Editing a nanobody against an ArsR-type helix-turn-helix protein

The target was an HTH arsR-type domain-containing protein from Actinomycetes: MAARITTERITDHPDADAITLQGVLDALVDPVRRSIVRQLAKAPEDIACGTFDITVSRSTGTHHFKVLRQAGIIRQYYIGTSKMNTLRTDDLDQAFPGLLTAIVDAAARES

The starting nanobody, numbered sequentially rather than by an antibody scheme, was: EVQLVESGGGLVQPGGSLRLSCAASGFTFSTLSTIGWVRRAPGKGEELVARLRPSAGFTYYADSVKGRFTISADISKNTAYLQMNSLRVEDTAVYYCARGDLGRKTDLRPSIWGQGTLVTVSS

A model of the two together, with the target as the first chain:
Amino acid sequence: MAARITTERITDHPDADAITLQGVLDALVDPVRRSIVRQLAKAPEDIACGTFDITVSRSTGTHHFKVLRQAGIIRQYYIGTSKMNTLRTDDLDQAFPGLLTAIVDAAARES
Amino acid sequence: EVQLVESGGGLVQPGGSLRLSCAASGFTFSTLSTIGWVRRAPGKGEELVARLRPSAGFTYYADSVKGRFTISADISKNTAYLQMNSLRVEDTAVYYCARGDLGRKTDLRPSIWGQGTLVTVSS
Repeated sequence: MAARITTERITDHPDADAITLQGVLDALVDPVRRSIVRQLAKAPEDIACGTFDITVSRSTGTHHFKVLRQAGIIRQYYIGTSKMNTLRTDDLDQAFPGLLTAIVDAAARES
Repeated sequence: EVQLVESGGGLVQPGGSLRLSCAASGFTFSTLSTIGWVRRAPGKGEELVARLRPSAGFTYYADSVKGRFTISADISKNTAYLQMNSLRVEDTAVYYCARGDLGRKTDLRPSIWGQGTLVTVSS
């Protein structure tokens, strides 16, 4: 990773042991946020903020990503000017085995 | 204690085959787990060989192994595999199983590593 190390620009990710069930459930109440999570789960790589298939304003989209980030569901980081998003699958599977998978599967039925 | 334990390495002639196994304990692979095999040849850095997310069916293979290696997982056995066919001398390395977050197409961001299993391809 040494060749692509950037200065940490996003500092409000919760530690894995600070992720709570209530926080995760609250973050996933919203169908747009469930759509974001499903798109990440199905992608072959992490996704930049501007490339998600969601039909909301930029400011609304920024809010949704912040909610997911602060709940511990995604980690955001930069590569150059691109703000990338990854699912924190290891942390969520450790804290709540099976939960994220069940939600992703259920969300697939919503469309 | 969470662990990944590799097995199946050994000495094999060029053109031969091996199947590596990676057994997880202390945690369960989920269908959203990203699992990879990384190798380190003598005097060289680490190379991501193959990557899989089981439920999505996404696989990545390094160009050096495409068509010869196959990554797979059996969730019910909590085990991942690397089938290595048509082995070449340059495949000689210590092979590590890893679990981590996805990343860019050619990345794995490992959080858990195994101790490695040695594969030697030599006549």

All structures and outcomes here were predicted by a structural model, and although plausible, none was verified by experiment.

1. The binder edit K105->I, in CDR3, left the ranking about level, and the starting design remained the incumbent. Position 105 hydrogen-bonded to target E45 through its backbone, which probably explains why the side chain could be exchanged. Isoleucine kept that bond and added packing against E45, to no evident benefit.

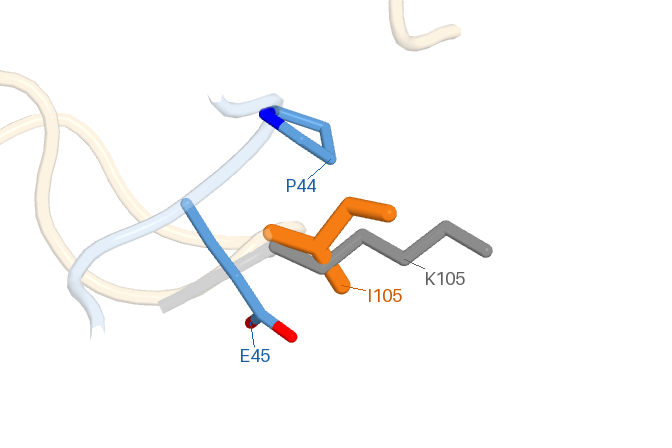
K105->I beside target P44 and E45, with the old side chain gray, the new one orange and target residues blue. Here and below, any dashes link polar atoms that lie close in one sampled model; the text goes by what most predictions agree on, which may be fewer bonds.

2. Combining S30->K, F58->W and D101->F brought a large predicted loss. In the incumbent, S30 hydrogen-bonded to target D93, F58 lay against target A43 and P44, and D101 sat near the like-charged target D90. The model could not place the variant reliably, so its contacts could not identify a culprit.

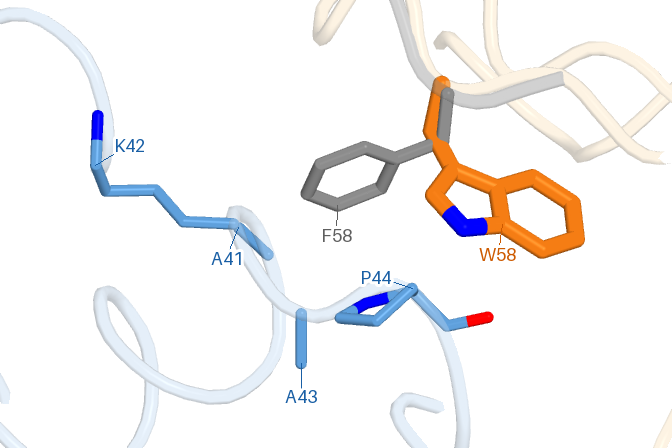
F58->W laid onto the earlier design's pose, with target A41, K42, A43 and P44.

3. With R53->K in CDR2, the variant ranked higher and became the incumbent. Arginine had hydrogen-bonded to the backbone of target L40. Lysine reached the backbones of L40, A41 and A43 and packed against A41, so its compact charged tip seemed better suited to the carbonyls at this helix end. Binder R99 also gained a salt bridge to target D93.

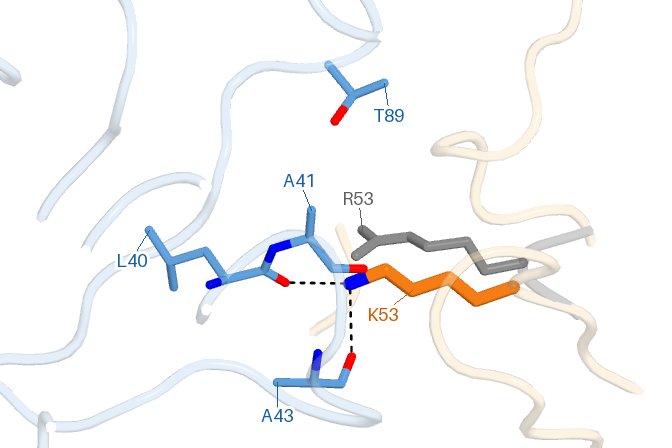
R53->K with target L40, A41, A43 and T89.

4. Predicted affinity decreased with K105->N. Lysine had rested on target P44 and E45, with its backbone bonded to E45. Asparagine instead met target I79 in a shifted pose, and binder K53 lost its bond to target A41. Since isoleucine had been tolerated, the lost backbone bond and the shift were likelier causes than the missing charge.

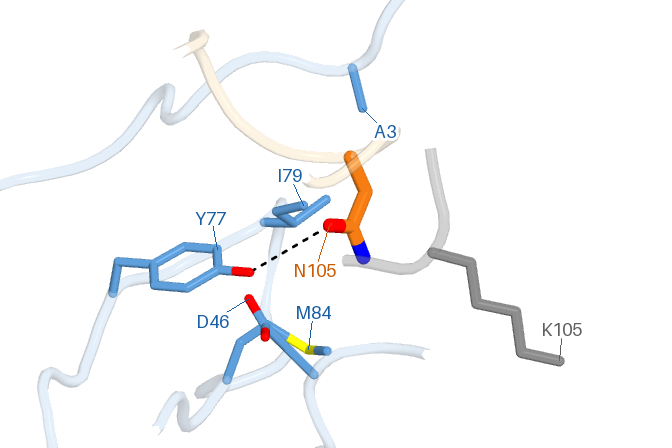
K105->N with target A3, D46, Y77, I79 and M84, the old binder laid onto the new pose.

5. On its own, S30->K in CDR1 made the nanobody far less likely to bind, by the model. Serine's hydrogen bond to target D93 gave way to glancing contact with target D93 and T101, and binder R99 lost its bridge to D93. A positive charge beside an aspartate might look attractive, but lysine was probably too long for this spot.

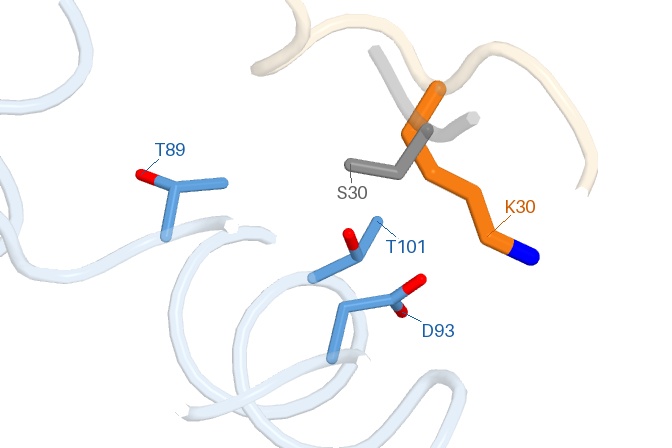
S30->K with target T89, D93 and T101.

6. The variant carrying R51->M in CDR2 ranked lower. Arginine had donated a hydrogen bond to the backbone of target P44, which methionine's side chain could not do, and no lasting contact replaced it. Binder K53, G103 and K105 each lost a hydrogen bond too, suggesting that the disturbance spread along the interface.

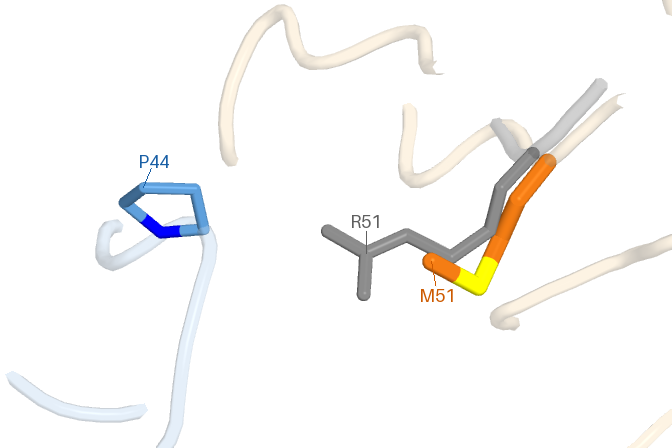
R51->M beside target P44.

7. After K53->I, the nanobody was predicted to bind much more weakly. Lysine had bonded to the backbones of target L40, A41 and A43, whereas the variant had no dependable pose. Unlike lysine or arginine, isoleucine offered no side-chain donor, which plausibly cost the binder an anchor.

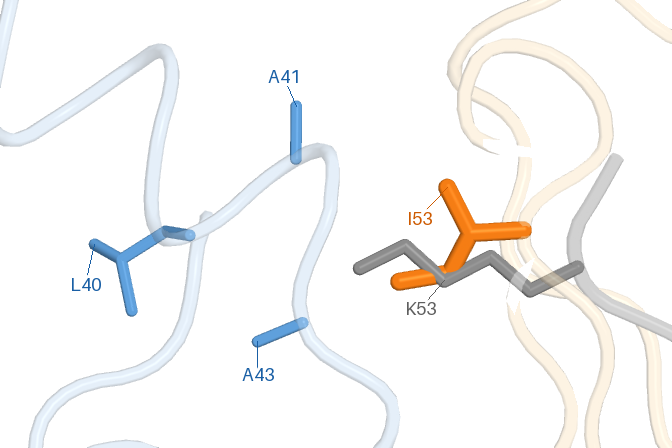
K53->I with target L40, A41 and A43.

8. S30->D produced a predicted loss. Aspartate packed against target T101 and hydrogen-bonded to it, but replaced serine's bond to target D93 with two negative charges close together. Both charges had now fared worse here, pointing to a preference for a small, neutral partner for D93.

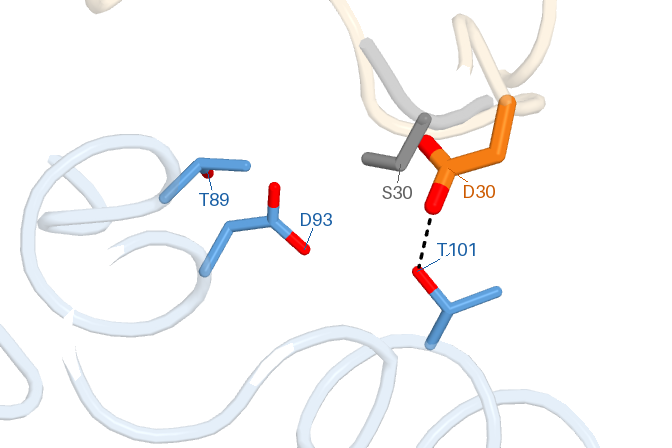
S30->D with target T89, D93 and T101.

9. Together, the CDR3 edits D101->I, L102->T and K105->G ranked about the same as the incumbent and were not kept. Isoleucine gave up both a salt bridge to target R75 and a like-charge approach to target D90. In a shifted pose, residue 102 moved from target P44 and E45 to T86, while glycine retained the backbone bond to E45. Gains and losses may have cancelled.

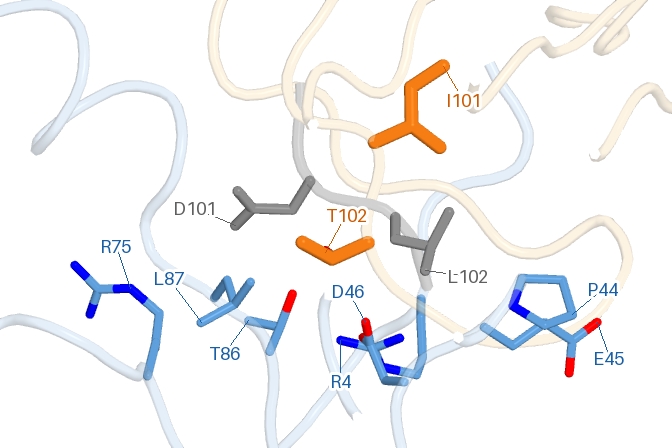
L102->T and D101->I with target R4, P44, E45, D46, R75, T86 and L87.

10. Taken alone, L102->T gave a predicted gain and joined K53 in the incumbent. Leucine had leaned on target P44 and E45, while threonine kept only the E45 contact. Next door, binder D101 gained hydrogen bonds to the backbones of target T89 and D90. The smaller, more polar residue may have let CDR3 settle better against this acidic surface.

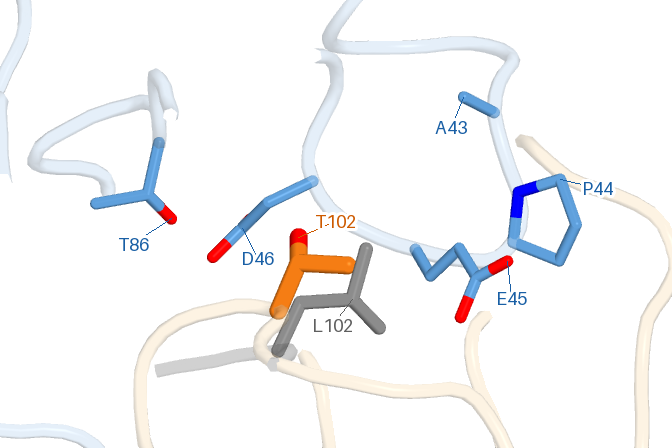
L102->T with target A43, P44, E45, D46 and T86.

11. With D101->P, predicted affinity fell. Proline removed the negative charge near target D90, but also the hydrogen bonds to the backbones of T89 and D90, and it only grazed target T86 and D90. Those bonds apparently outweighed any relief from repulsion in this setting.

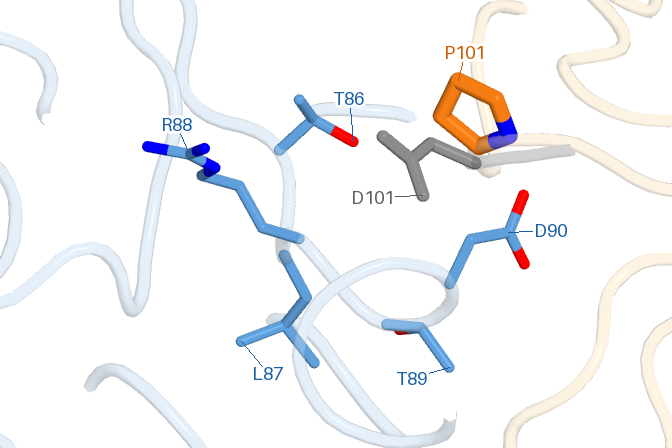
D101->P with target T86, L87, R88, T89 and D90.

12. A variant combining R51->K, D101->P and T106->D was predicted to bind more tightly, and all three edits entered the incumbent. Lysine lost arginine's bond to the backbone of target P44, proline again only brushed the target, and CDR3 residue 106 made no stable contact before or after. The contacts did not explain the gain. Proline alone had been unfavorable, so one or both companions mattered, but neither was tested separately.

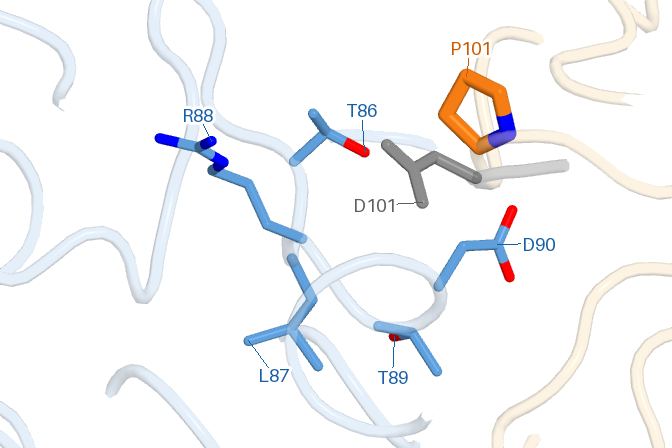
D101->P in the combined variant, with target T86, L87, R88, T89 and D90.

13. The edits S55->G, G100->R and G103->N sent the ranking far lower. Binder S55 had hydrogen-bonded to target A41 and K42, and binder G103 had paired backbone to backbone with target D46. Neither replacement held a contact, and the pose moved. Where G100 had scarcely met the target, arginine formed a salt bridge to D46 and a hydrogen bond to T86, evidently too little compensation. No single edit could be blamed.

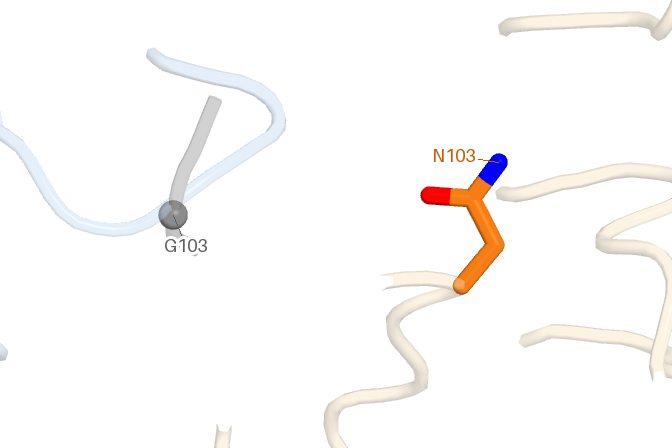
G103->N, the old binder laid onto the new pose, with no target residue near enough to draw.

14. By the model, L32->Y in CDR1 made binding less likely. Leucine had nestled against L100, T101 and V104 on a target helix. Tyrosine kept the last two, reached target A41 and hydrogen-bonded to target D105, but left L100. This largely nonpolar patch seemed to fit leucine better than a longer ring with a polar tip.

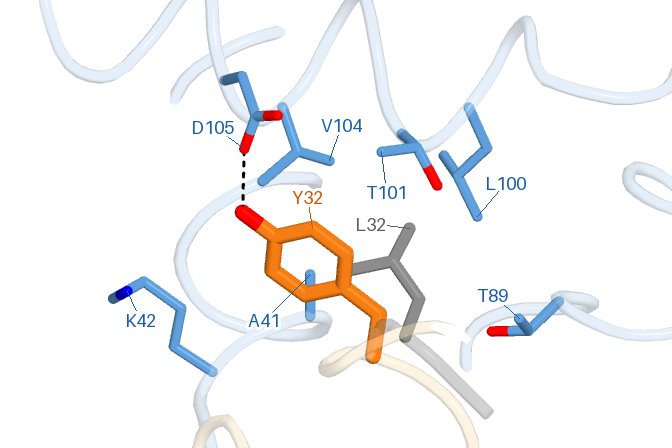
L32->Y with target A41, K42, T89, L100, T101, V104 and D105.

15. Predicted affinity dropped sharply with T102->Y. Threonine had packed against target E45, whereas tyrosine lay against target T86. That exchange alone hardly explained so large a loss, although the order of threonine, then leucine, then tyrosine suggested that bulk was unwelcome here.

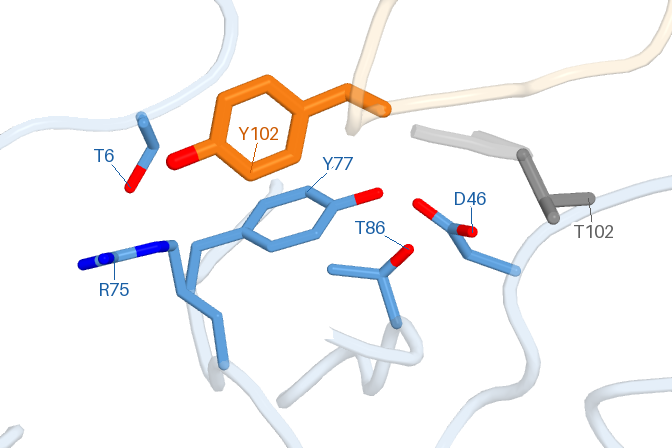
T102->Y with target T6, D46, R75, Y77 and T86, the old binder laid onto the new pose.

16. The CDR2 edit F58->S ranked lower. Both residues touched target P44, but serine presumably offered the proline ring much less surface than an aromatic face had. Binder K105 also lost its packing against that proline.

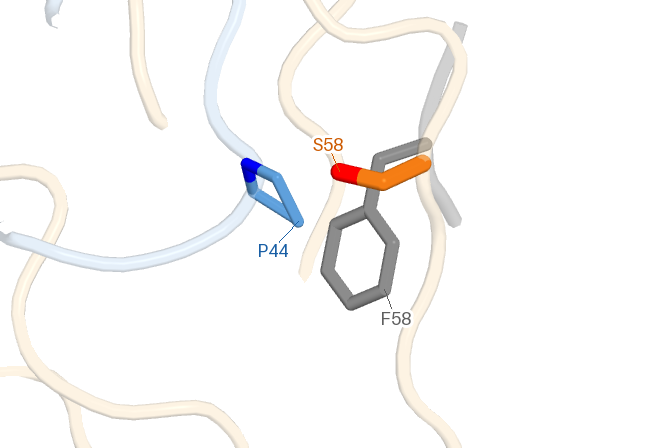
F58->S beside target P44.

17. S55->R, also in CDR2, led to a large predicted loss. Serine had hydrogen-bonded to the backbone of target A41 and, through its own backbone, to target K42. Arginine traded these bonds for packing against A41 and a salt bridge to target D105, while binder L32, K53 and A56 each lost a packing contact. A close fit at the helix end seemed to matter more than an added charge pair.

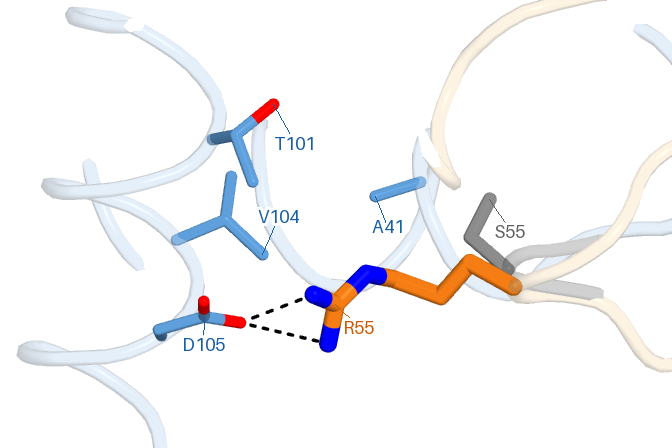
S55->R with target A41, T101, V104 and D105.

18. With R104->Y in CDR3, the variant was predicted to bind far more weakly. Arginine had only skimmed target E45, while tyrosine packed against target E45, I79 and M84. However, neighboring binder K105 lost its packing against target P44 and E45, so the ring may have gained its contacts at the expense of the loop's fit.

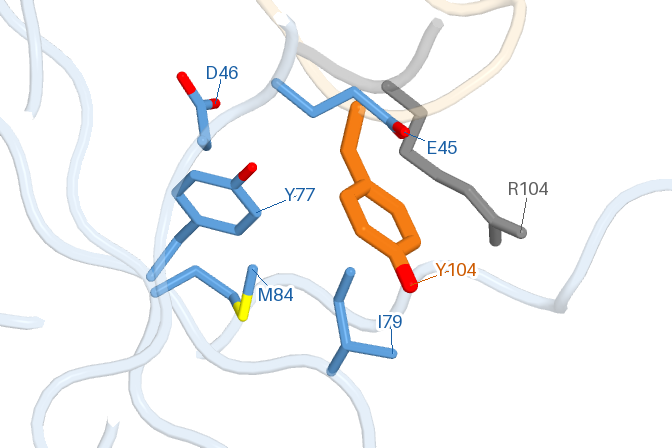
R104->Y with target E45, D46, Y77, I79 and M84.

19. The combination of T28->K, R99->H and R104->H ranked lower than the incumbent. In CDR1, residue 28 went from no stable contact to a faint one with target D93. In CDR3, H104 met target I79 instead of E45, and H99 made only a hydrogen bond to target D90, where arginine had packed and formed a salt bridge. Losing that bridge was a plausible cause, though no variant isolated it.

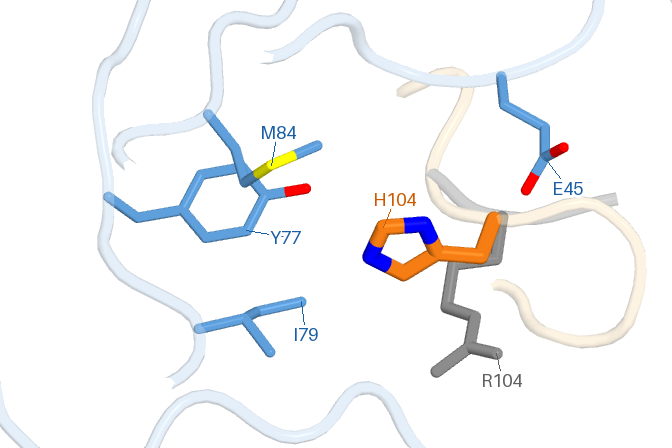
R104->H with target E45, Y77, I79 and M84.

The best design overall was variant 12, which carried R51->K, R53->K, D101->P, L102->T and T106->D. It ranked far higher than the starting nanobody, and its interface was predicted with confidence.

Its sequence was: EVQLVESGGGLVQPGGSLRLSCAASGFTFSTLSTIGWVRRAPGKGEELVAKLKPSAGFTYYADSVKGRFTISADISKNTAYLQMNSLRVEDTAVYYCARGPTGRKDDLRPSIWGQGTLVTVSS

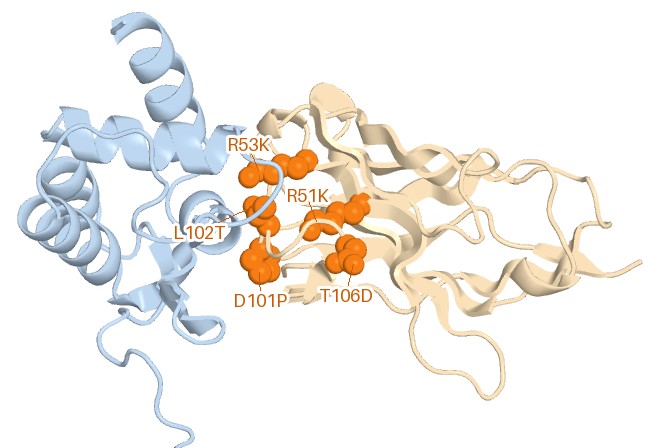
The whole final complex, with the target pale blue, the binder pale orange and side chains that differ from the start as orange spheres.

What did this target want from a binder? The predictions favored a close fit along target residues 40 to 46, where a helix ran into a loop and offered its backbone for hydrogen bonds. In the binder's CDR2, that meant lysine at 53, a small polar serine at 55 and phenylalanine at 58 against target P44. In CDR3, it meant a compact threonine at 102, with the backbones of G103 and residue 105 bonded to target D46 and E45, respectively. The side chain at 105 could vary in the variants that kept its backbone bond.

On the target's later helices, the predictions favored a small, neutral serine at binder position 30 facing D93, and an aliphatic leucine at 32 against L100, T101 and V104. Binder R99 and S111 engaged target D90, though neither was tested alone. Binder K51, P101 and D106 were supported only as a set.

The predictions argued against either charge at binder position 30, a nonpolar residue at 53, methionine at 51, arginine at 55, asparagine at 105, and tyrosine at 32, 102 or 104. New salt bridges and extra packing tended to bring no predicted gain when they displaced the existing fit along the target's helix end and loop.